# Mutating a minibinder against a Bro-N domain-containing protein

The target, a Bro-N domain-containing protein from the Terrabacteria group: MNLQIFEKKEFGKIRVVEREGQPWFVAKDVCKILDFSNPTETLKRLDNDEVNSTEVTDSLGRSQITNLVNEYGLYSLVLGSRKPEAKQFKRWITKEV

The starting three-helix minibinder: SLEEEEEEEEEEDEEEEEEASAAMKSLGSSSRKLAKYLMNALLLLRVLRRVFRRRAAGGSAAAARSLRRFQMFERIVKAALRAVLSQ

The predicted pose of the binder on its target:
Amino acid sequence: MNLQIFEKKEFGKIRVVEREGQPWFVAKDVCKILDFSNPTETLKRLDNDEVNSTEVTDSLGRSQITNLVNEYGLYSLVLGSRKPEAKQFKRWITKEV
Amino acid sequence: SLEEEEEEEEEEDEEEEEEASAAMKSLGSSSRKLAKYLMNALLLLRVLRRVFRRRAAGGSAAAARSLRRFQMFERIVKAALRAVLSQ
């Protein structure tokens, strides 16, 4: 299982895991960037094929069950957020695009 | 080369991010929250673009399709961010 880490000071880390030739993103890292206070509740809105749970080994060699999201899950998180800011963005899209 | 294109993109991205961050300081509280959300979404999309660009360069047609979708969404998010910053 290949793990890659993308890091910037503005958002910290995003862990990317390759599964069956496709990239999957650690949901907690994505939710932190998008400022979701309850990632578990947020992930319940995703379809079964947008989220998956697997063991991911940390830098200390410990394996932890971790929620992953794929590309479609990412779109759902950005566009489907109940935050006022996300609703404002969606409204902007319908007016300007 | 791919490495040269990525370096140029990152420099341009960094300039845009610095300009946006500076412009956010002059916004009222509500507009600043929206700009921050859009900036965070933009930063996330730029990571995803890098992930899929590397895979598309490896010959994956599925990754190339994903890259085009992320690029389109990135342009939309950036346009929205510009609109908020110009208030």
């Amino acid at each position: 299982m290949n793990l890659q880490i993308f890091e910037k000071k503005e958002f910290g880390k995003i862990r990317v895991v390759e599964r069956e030739g496709q990239p999957w993103f650690v949901a907690k890292d994505v939710c932190k960037i998008l400022d979701f206070s309850n990632p578990t509740e947020t992930l319940k809105r995703l379809d079964n094929d947008e989220v998956n749970s697997t063991e991911v080994t940390d830098s200390l060699g410990r394996s932890q069950i971790t929620n992953l999201v794929n590309e479609y899950g990412l779109y759902s998180l950005v566009l489907g957020s109940r935050k006022p800011e996300a609703k404002q963005f969606k409204r902007w899209i319908t007016k300007e695009v | 080369s791919l490495e040269e294109e990525e370096e140029e993109e990152e420099e341009e991205d960094e300039e845009e991010e610095e300009e946006a961050s500076a412009a956010m300081k002059s916004l009222g509280s509500s507009s600043r929250k929206l700009a921050k959300y859009l900036m965070n979404a933009l930063l996330l999309l730029r990571v995803l673009r890098r992930v899929f660009r590397r895979r598309a360069a490896g010959g994956s047609a599925a990754a190339a399709r994903s890259l085009r979708r992320f690029q389109m969404f990135e342009r939309i998010v950036k346009a929205a961010l510009r609109a908020v910053l110009s208030q």

The site combined a hydrophobic strand surface (target Phe6, Phe11, Ile14, Pro23, Phe25) with helical patches around target Ile33, Leu34, Tyr75, Val78, Phe89 and Trp92. Target Lys8, Glu10, Glu18 and Glu71 supplied charges. Binder helix 2 ran across the site, flanked by helices 1 and 3.

All structures and outcomes here were computed, and none was confirmed by experiment. Each step was compared with the working design, the best so far. Mutations always refer to the binder.

## Step 1: Leu34Val, Arg55Ser, Phe73Tyr

Leu34 had touched target Glu85 and Gln88, Arg55 had paired with target Glu18, and Phe73 had rested on target Tyr75, Val78, Leu79 and Phe89. By prediction, the trio was a large loss for binding and was dropped. No reliable pose emerged. Burying a hydroxyl at 73 may have been costly, but no mutation was isolated.

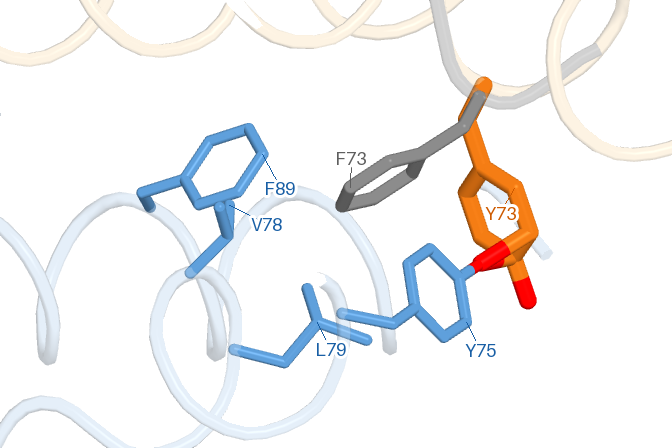
Phe73Tyr near target Tyr75, Val78, Leu79 and Phe89, with the old side chain gray, the new one orange and target residues blue. In every panel, a dashed line is a polar contact in that particular model; the description keeps to bonds found in a majority of the models.

## Step 2: Ser21Arg, Leu43Tyr, Ala80Thr

Ser21 had lacked a steady partner, Leu43 had touched target Glu10 and Phe11, and Ala80 target Phe89 and Trp92. Introducing these mutations raised predicted binding, giving a new working design. Tyr43 hydrogen-bonded to the backbone of target Phe6 and Gly12 and lay against target Lys8, Phe11 and Ile33. Arg21 reached target Glu10, while Thr80 kept alanine's partners. A ring with a polar tip plausibly suited this strand edge, though the credit was shared.

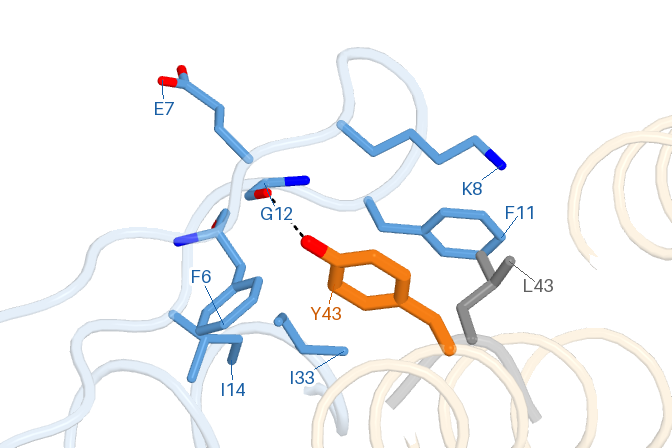
Leu43Tyr among target Phe6, Lys8, Phe11, Gly12 and Ile33.

## Step 3: Tyr43Val, Val47Asn, Thr80Met

Tyr43 had held the strand edge, Val47 had covered target Phe6, and Thr80 had met target Phe89 and Trp92. Predicted affinity fell sharply, and the variant was discarded. Its placement was uncertain. Removing the ring and putting an amide on a hydrophobic surface could both have hurt.

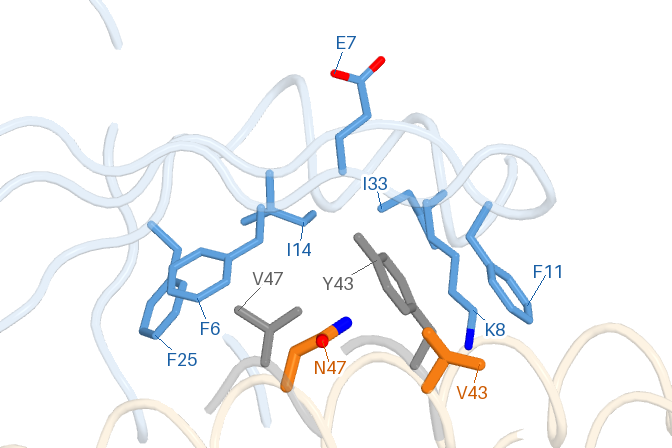
Tyr43Val and Val47Asn, laid onto the earlier design's pose, near target Phe6, Phe11 and Ile14.

## Step 4: Glu17Ser, Tyr37Ile, Leu44Phe

Glu17 had paired with target Lys8, Tyr37 had hydrogen-bonded to the target Val78 backbone, and Leu44 had nestled among target Ile14, Val30, Ile33 and Leu34. When these mutations were applied, modelled binding went far down, so they were rejected. The complex could not be placed with confidence. Phenylalanine may have overfilled the pocket, compounding the lost polar bonds.

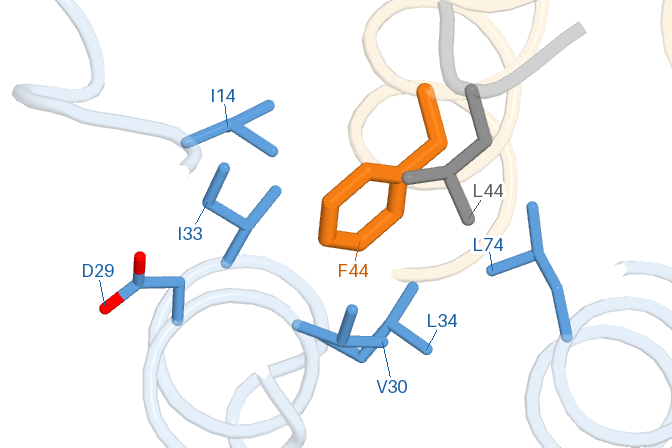
Leu44Phe among target Ile14, Val30, Ile33 and Leu34.

## Step 5: Leu45Glu, Arg55Asn, Ala79Arg

Leu45 had touched target Tyr75, Arg55 target Glu18 and Pro23, and Ala79 nothing steadily. What followed for predicted binding was no net effect, and the working design stayed. Glu45 only grazed the target, Asn55 hydrogen-bonded to target Glu18, and Arg79 formed a salt bridge with target Glu96. Gains and losses perhaps cancelled.

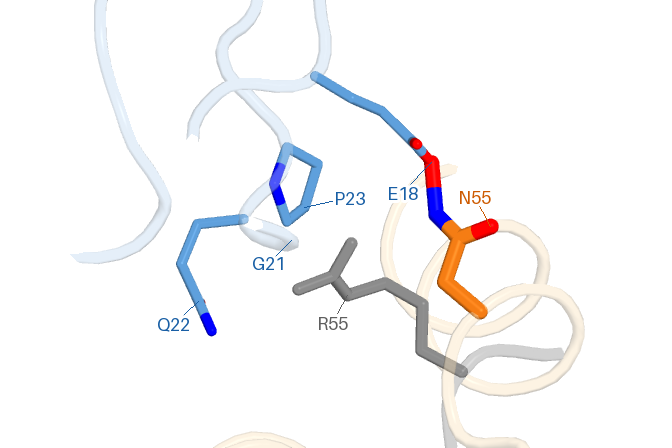
Arg55Asn beside target Glu18, Gly21 and Pro23.

## Step 6: Leu48Ser, Ser66Asn, Arg69Tyr

Leu48 had covered target Phe25 and Leu74. Ser66 and Arg69 had both bonded to target Glu71, and Arg69 also to target Tyr72. With these mutations, predicted binding weakened, and none was kept. Ser48 retained only target Phe25, while Asn66 and Tyr69 made glancing contact. Lost hydrophobic cover and an abandoned Glu71 were both likely costs.

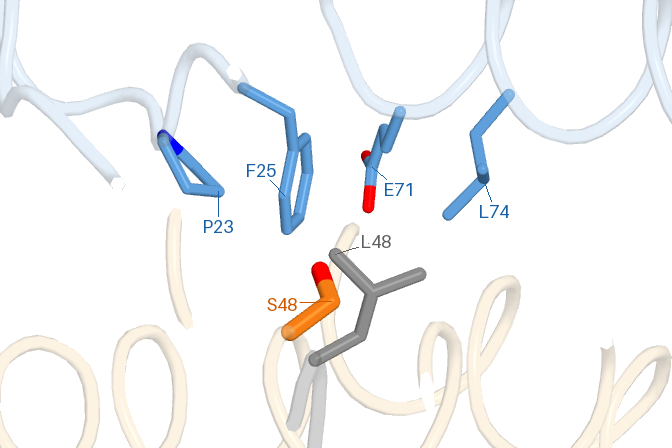
Leu48Ser near target Phe25 and Leu74.

## Step 7: Tyr37Ile, Arg69Asn, Phe70Glu

Tyr37 had spanned target Leu34, Lys83, Glu85 and Ala86, Arg69 had paired with target Glu71, and Phe70's backbone had bonded to target Tyr75. The set was a predicted loss for binding and was abandoned. Ile37 reached only target Lys83, Asn69 traded the salt bridge for a hydrogen bond, and Glu70 kept the backbone bond. Isoleucine seemed too short to replace the ring.

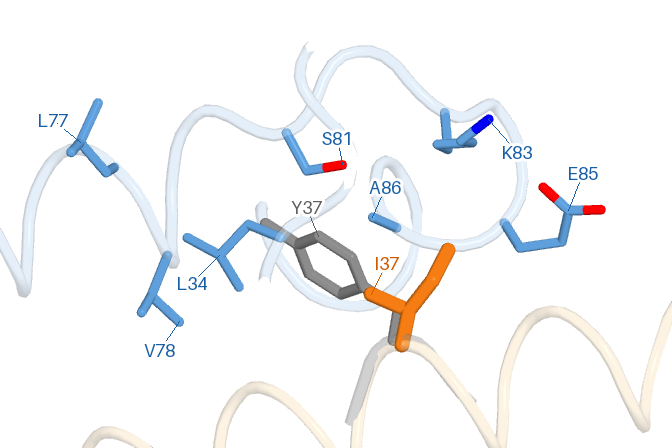
Tyr37Ile near target Leu34, Val78, Lys83 and Ala86.

## Step 8: Leu34Pro, Val51Leu, Phe52Arg

Leu34 had touched target Glu85, Gln88 and Phe89, Val51 target Phe6, Val16 and Pro23, and Phe52 target Pro23 and Glu71. Introducing the three lowered computed binding, so the working design stood. Arg52 formed a salt bridge with target Glu71, but both it and Leu51 lost target Pro23. Pro34 had no steady partner and may also have strained helix 2.

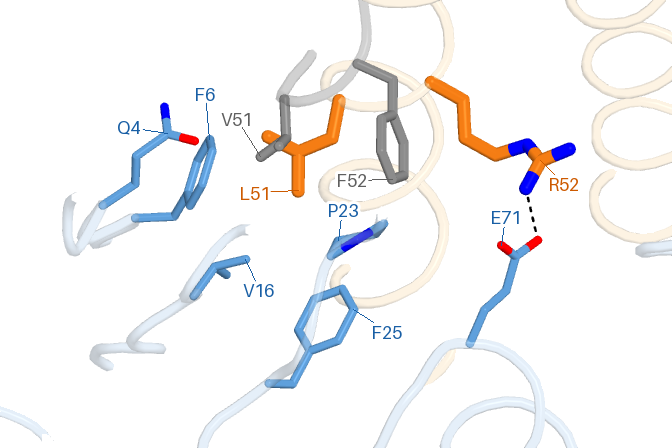
Val51Leu and Phe52Arg near target Phe6, Val16, Pro23 and Glu71.

## Step 9: Arg21Ile, Arg69Tyr, Phe73Leu

Arg21 had touched target Glu10, Arg69 target Glu71 and Tyr72, and Phe73 target Tyr75, Val78 and Leu79. Predicted affinity went down, and the variant was set aside. Ile21 kept its partner, but Tyr69 and Leu73 touched only target Tyr75. Helix 3 had apparently given up both charge pairing and hydrophobic reach.

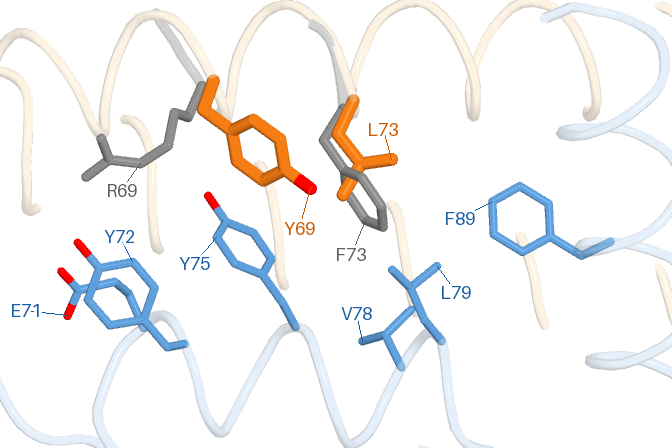
Phe73Leu and Arg69Tyr near target Glu71, Tyr72, Tyr75, Val78 and Leu79.

## Step 10: Glu8Ala, Phe70Ala, Met72Arg

Glu8 and Met72 had lacked steady partners, and Phe70 had bonded to target Tyr75 through its backbone. Once these mutations were applied, modelled binding went up, and they entered the working design. Ala70 kept that bond, suggesting the ring was dispensable, while Ala8 and Arg72 found no partners. The contacts did not explain the gain.

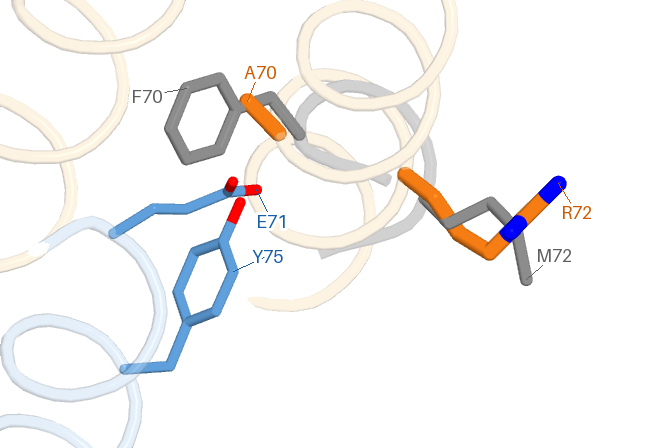
Phe70Ala and Met72Arg near target Glu71 and Tyr75.

## Step 11: Leu34Arg, Met39Gln, Arg68Gln

Leu34 had touched target Glu85 and Gln88, Met39 target Phe11, and Arg68 nothing steadily. No net change in predicted binding followed, so the mutations were not kept. Arg34 still touched target Glu85 and hydrogen-bonded to target Gln88, and Gln39 stayed on target Phe11. These positions seemed to tolerate long polar side chains.

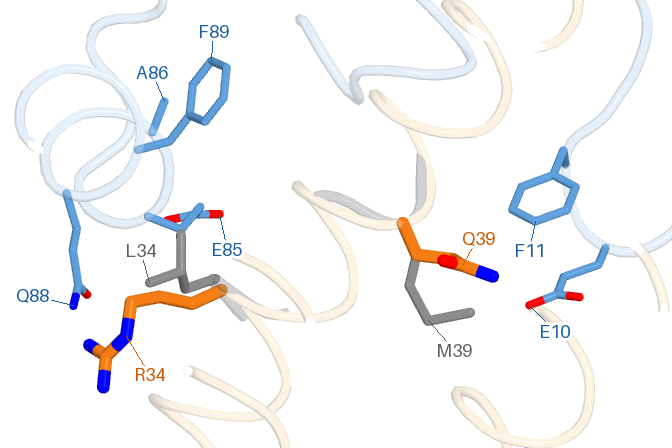
Leu34Arg and Met39Gln near target Phe11, Glu85 and Gln88.

## Step 12: Lys33Asn, Met39Tyr, Ala79Tyr

Lys33 had touched target Glu85, Met39 target Phe11, and Ala79 nothing steadily. With these mutations, predicted binding held steady, as did the working design. Asn33 kept its partner, Tyr39 added a hydrogen bond to target Glu10, and Tyr79 stayed free. The new bond may have been worth little if exposed to water.

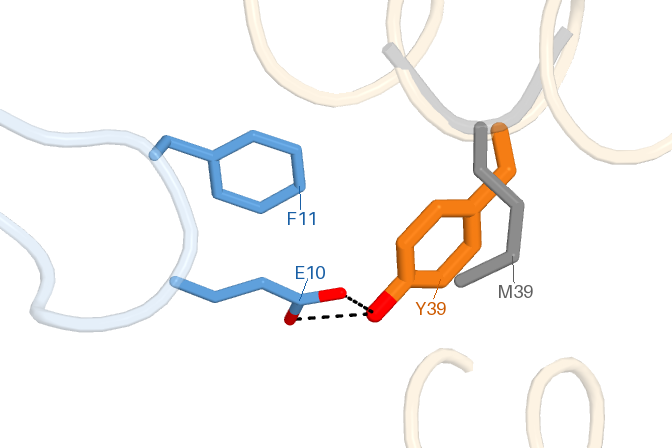
Met39Tyr beside target Glu10 and Phe11.

## Step 13: Val51Ile, Phe52Leu, Ile76Glu

Val51 had touched target Phe6 and Pro23, Phe52 target Pro23 and Glu71, and Ile76 target Trp92 and Ile93. The combination was a predicted gain for binding and became the working design. Ile51 also reached target Val16, Leu52 kept target Pro23, and Glu76 made no steady contact. Unlike the pair in step 8, these residues kept target Pro23 covered, which plausibly helped.

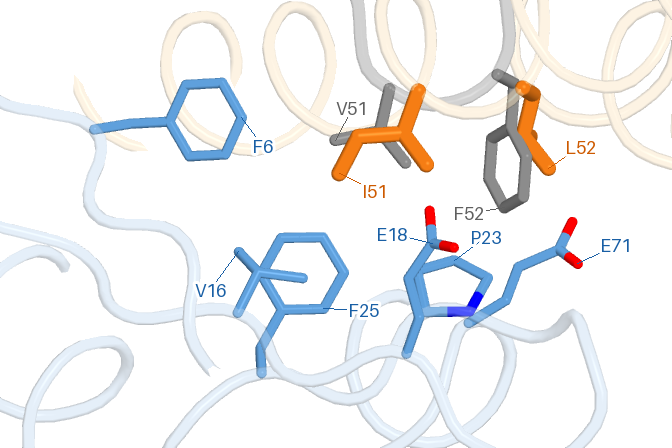
Val51Ile and Phe52Leu near target Phe6, Val16, Pro23 and Phe25.

## Step 14: Tyr37Phe, Ala79Ser, Ala83Ser

Tyr37 had touched target Leu34, Phe36 and Ala86 and bonded to the target Val78 backbone. Ala79 had been free, and Ala83 had met target Trp92. Introducing the mutations left predicted binding intact, and they were not adopted. Phe37 lost the hydrogen bond but lay against target Leu34, Val78, Ser81 and Ala86, while the serines changed little. The ring apparently mattered more than its hydroxyl.

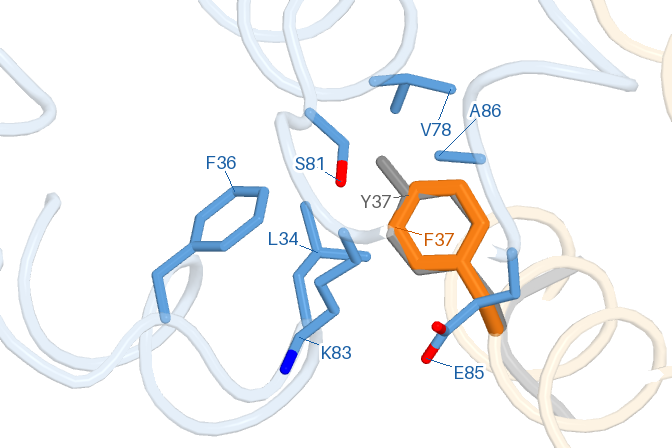
Tyr37Phe among target Leu34, Val78, Ser81 and Ala86.

## Step 15: Tyr37Asn, Leu38Trp, Ala41Phe

Tyr37 had sat between target Leu34 and Ala86, Leu38 against target Phe89, and Ala41 against target Val78. Predicted affinity declined, and the variant was dropped. Asn37 merely brushed target Lys83, Trp38 shifted to target Val78, and Phe41 touched target Leu34, Leu77 and Val78. The added bulk seemingly could not replace the ring at 37, and may have crowded the interface.

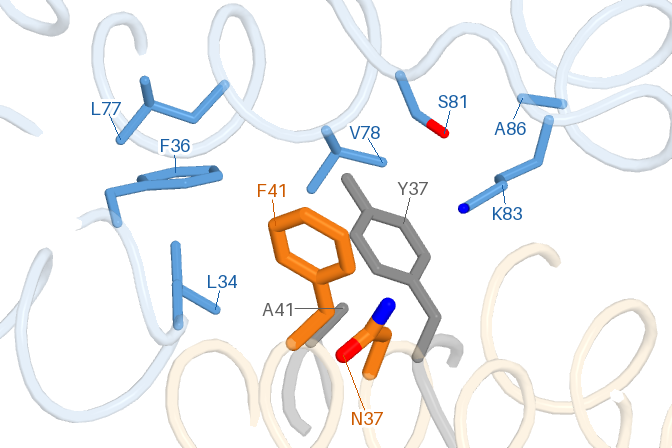
Tyr37Asn and Ala41Phe near target Leu34, Leu77, Val78 and Lys83.

## Step 16: Lys33Tyr, Ala41Tyr, Arg69Ser

Lys33 had grazed target Glu85, Ala41 had touched target Val78, and Arg69 had held target Glu71, Tyr72 and Tyr75. When the set was applied, computed binding went down, so it was rejected. Tyr33 rested on target Glu85, and Tyr41 hydrogen-bonded to the target Leu74 backbone, but Ser69 lost the salt bridge. That loss, or crowding at 41, could explain the decline.

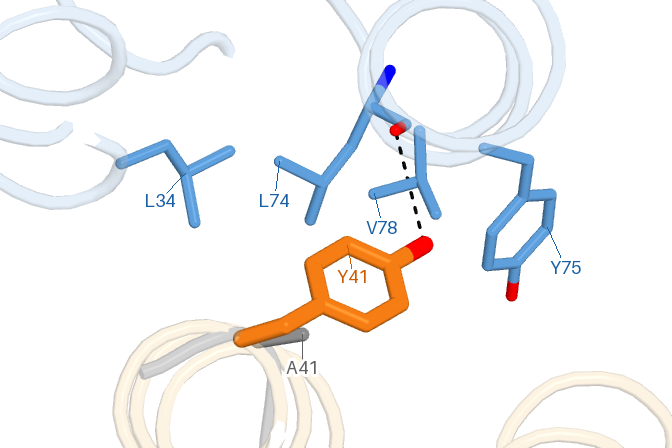
Ala41Tyr among target Leu34, Leu74, Tyr75 and Val78.

## Step 17: Glu18Ala, Tyr37Phe, Ala61Pro

Binder Glu18 and Ala61 had lacked steady partners, while Tyr37 had bonded to the target Val78 backbone. The predicted result was no net effect on binding, and the working design stayed. Ala18 and Pro61 remained free, and Phe37 packed as in step 14, again suggesting that the hydroxyl was optional.

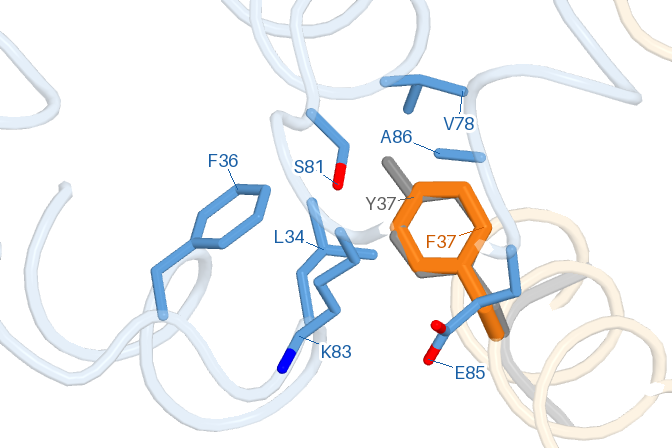
Tyr37Phe near target Leu34, Phe36, Val78 and Ala86.

## The final design

The best design carried the mutations from steps 2, 10 and 13. It was predicted to bind far better than the start, with a confidently modelled interface.

Its sequence: SLEEEEEAEEEEDEEEEEEARAAMKSLGSSSRKLAKYLMNALYLLRVLRRILRRRAAGGSAAAARSLRRAQRFEREVKATLRAVLSQ

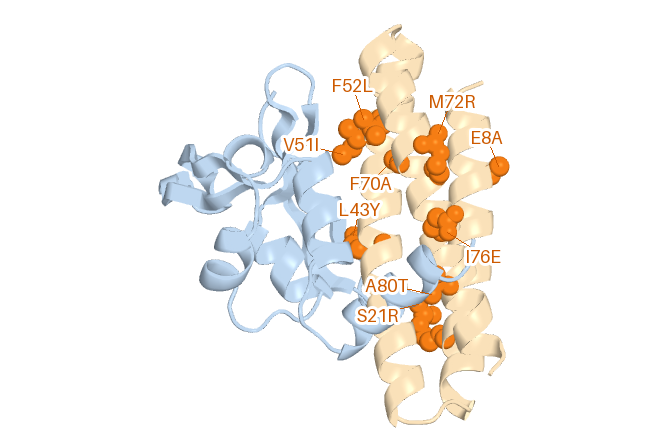
The final complex, with the target pale blue, the binder pale orange and side chains that differ from the start as orange spheres.

## What this target wanted

Because mutations came in threes, these preferences are inferences. The predictions favored a hydrophobic stripe along binder helix 2: Leu44 by target Ile33 and Leu34, Val47 on target Phe6, Leu48 on target Phe25 and Leu74, and Ile51 and Leu52 over target Pro23. They also favored aromatic rings in the binder: tyrosine at 43 by target Phe11, tyrosine or phenylalanine at 37 by target Val78, and phenylalanine at 73 against target Tyr75, Val78 and Leu79.

Binder Arg69 paired with target Glu71, and every variant lacking it had weaker predicted binding. Binder positions 39 and 79 were permissive, and 70 needed no ring. The predictions argued against bulk at binder positions 41 and 44, small polar residues at 47 and 48, proline at 34, and removing the rings at 37, 43 or 73.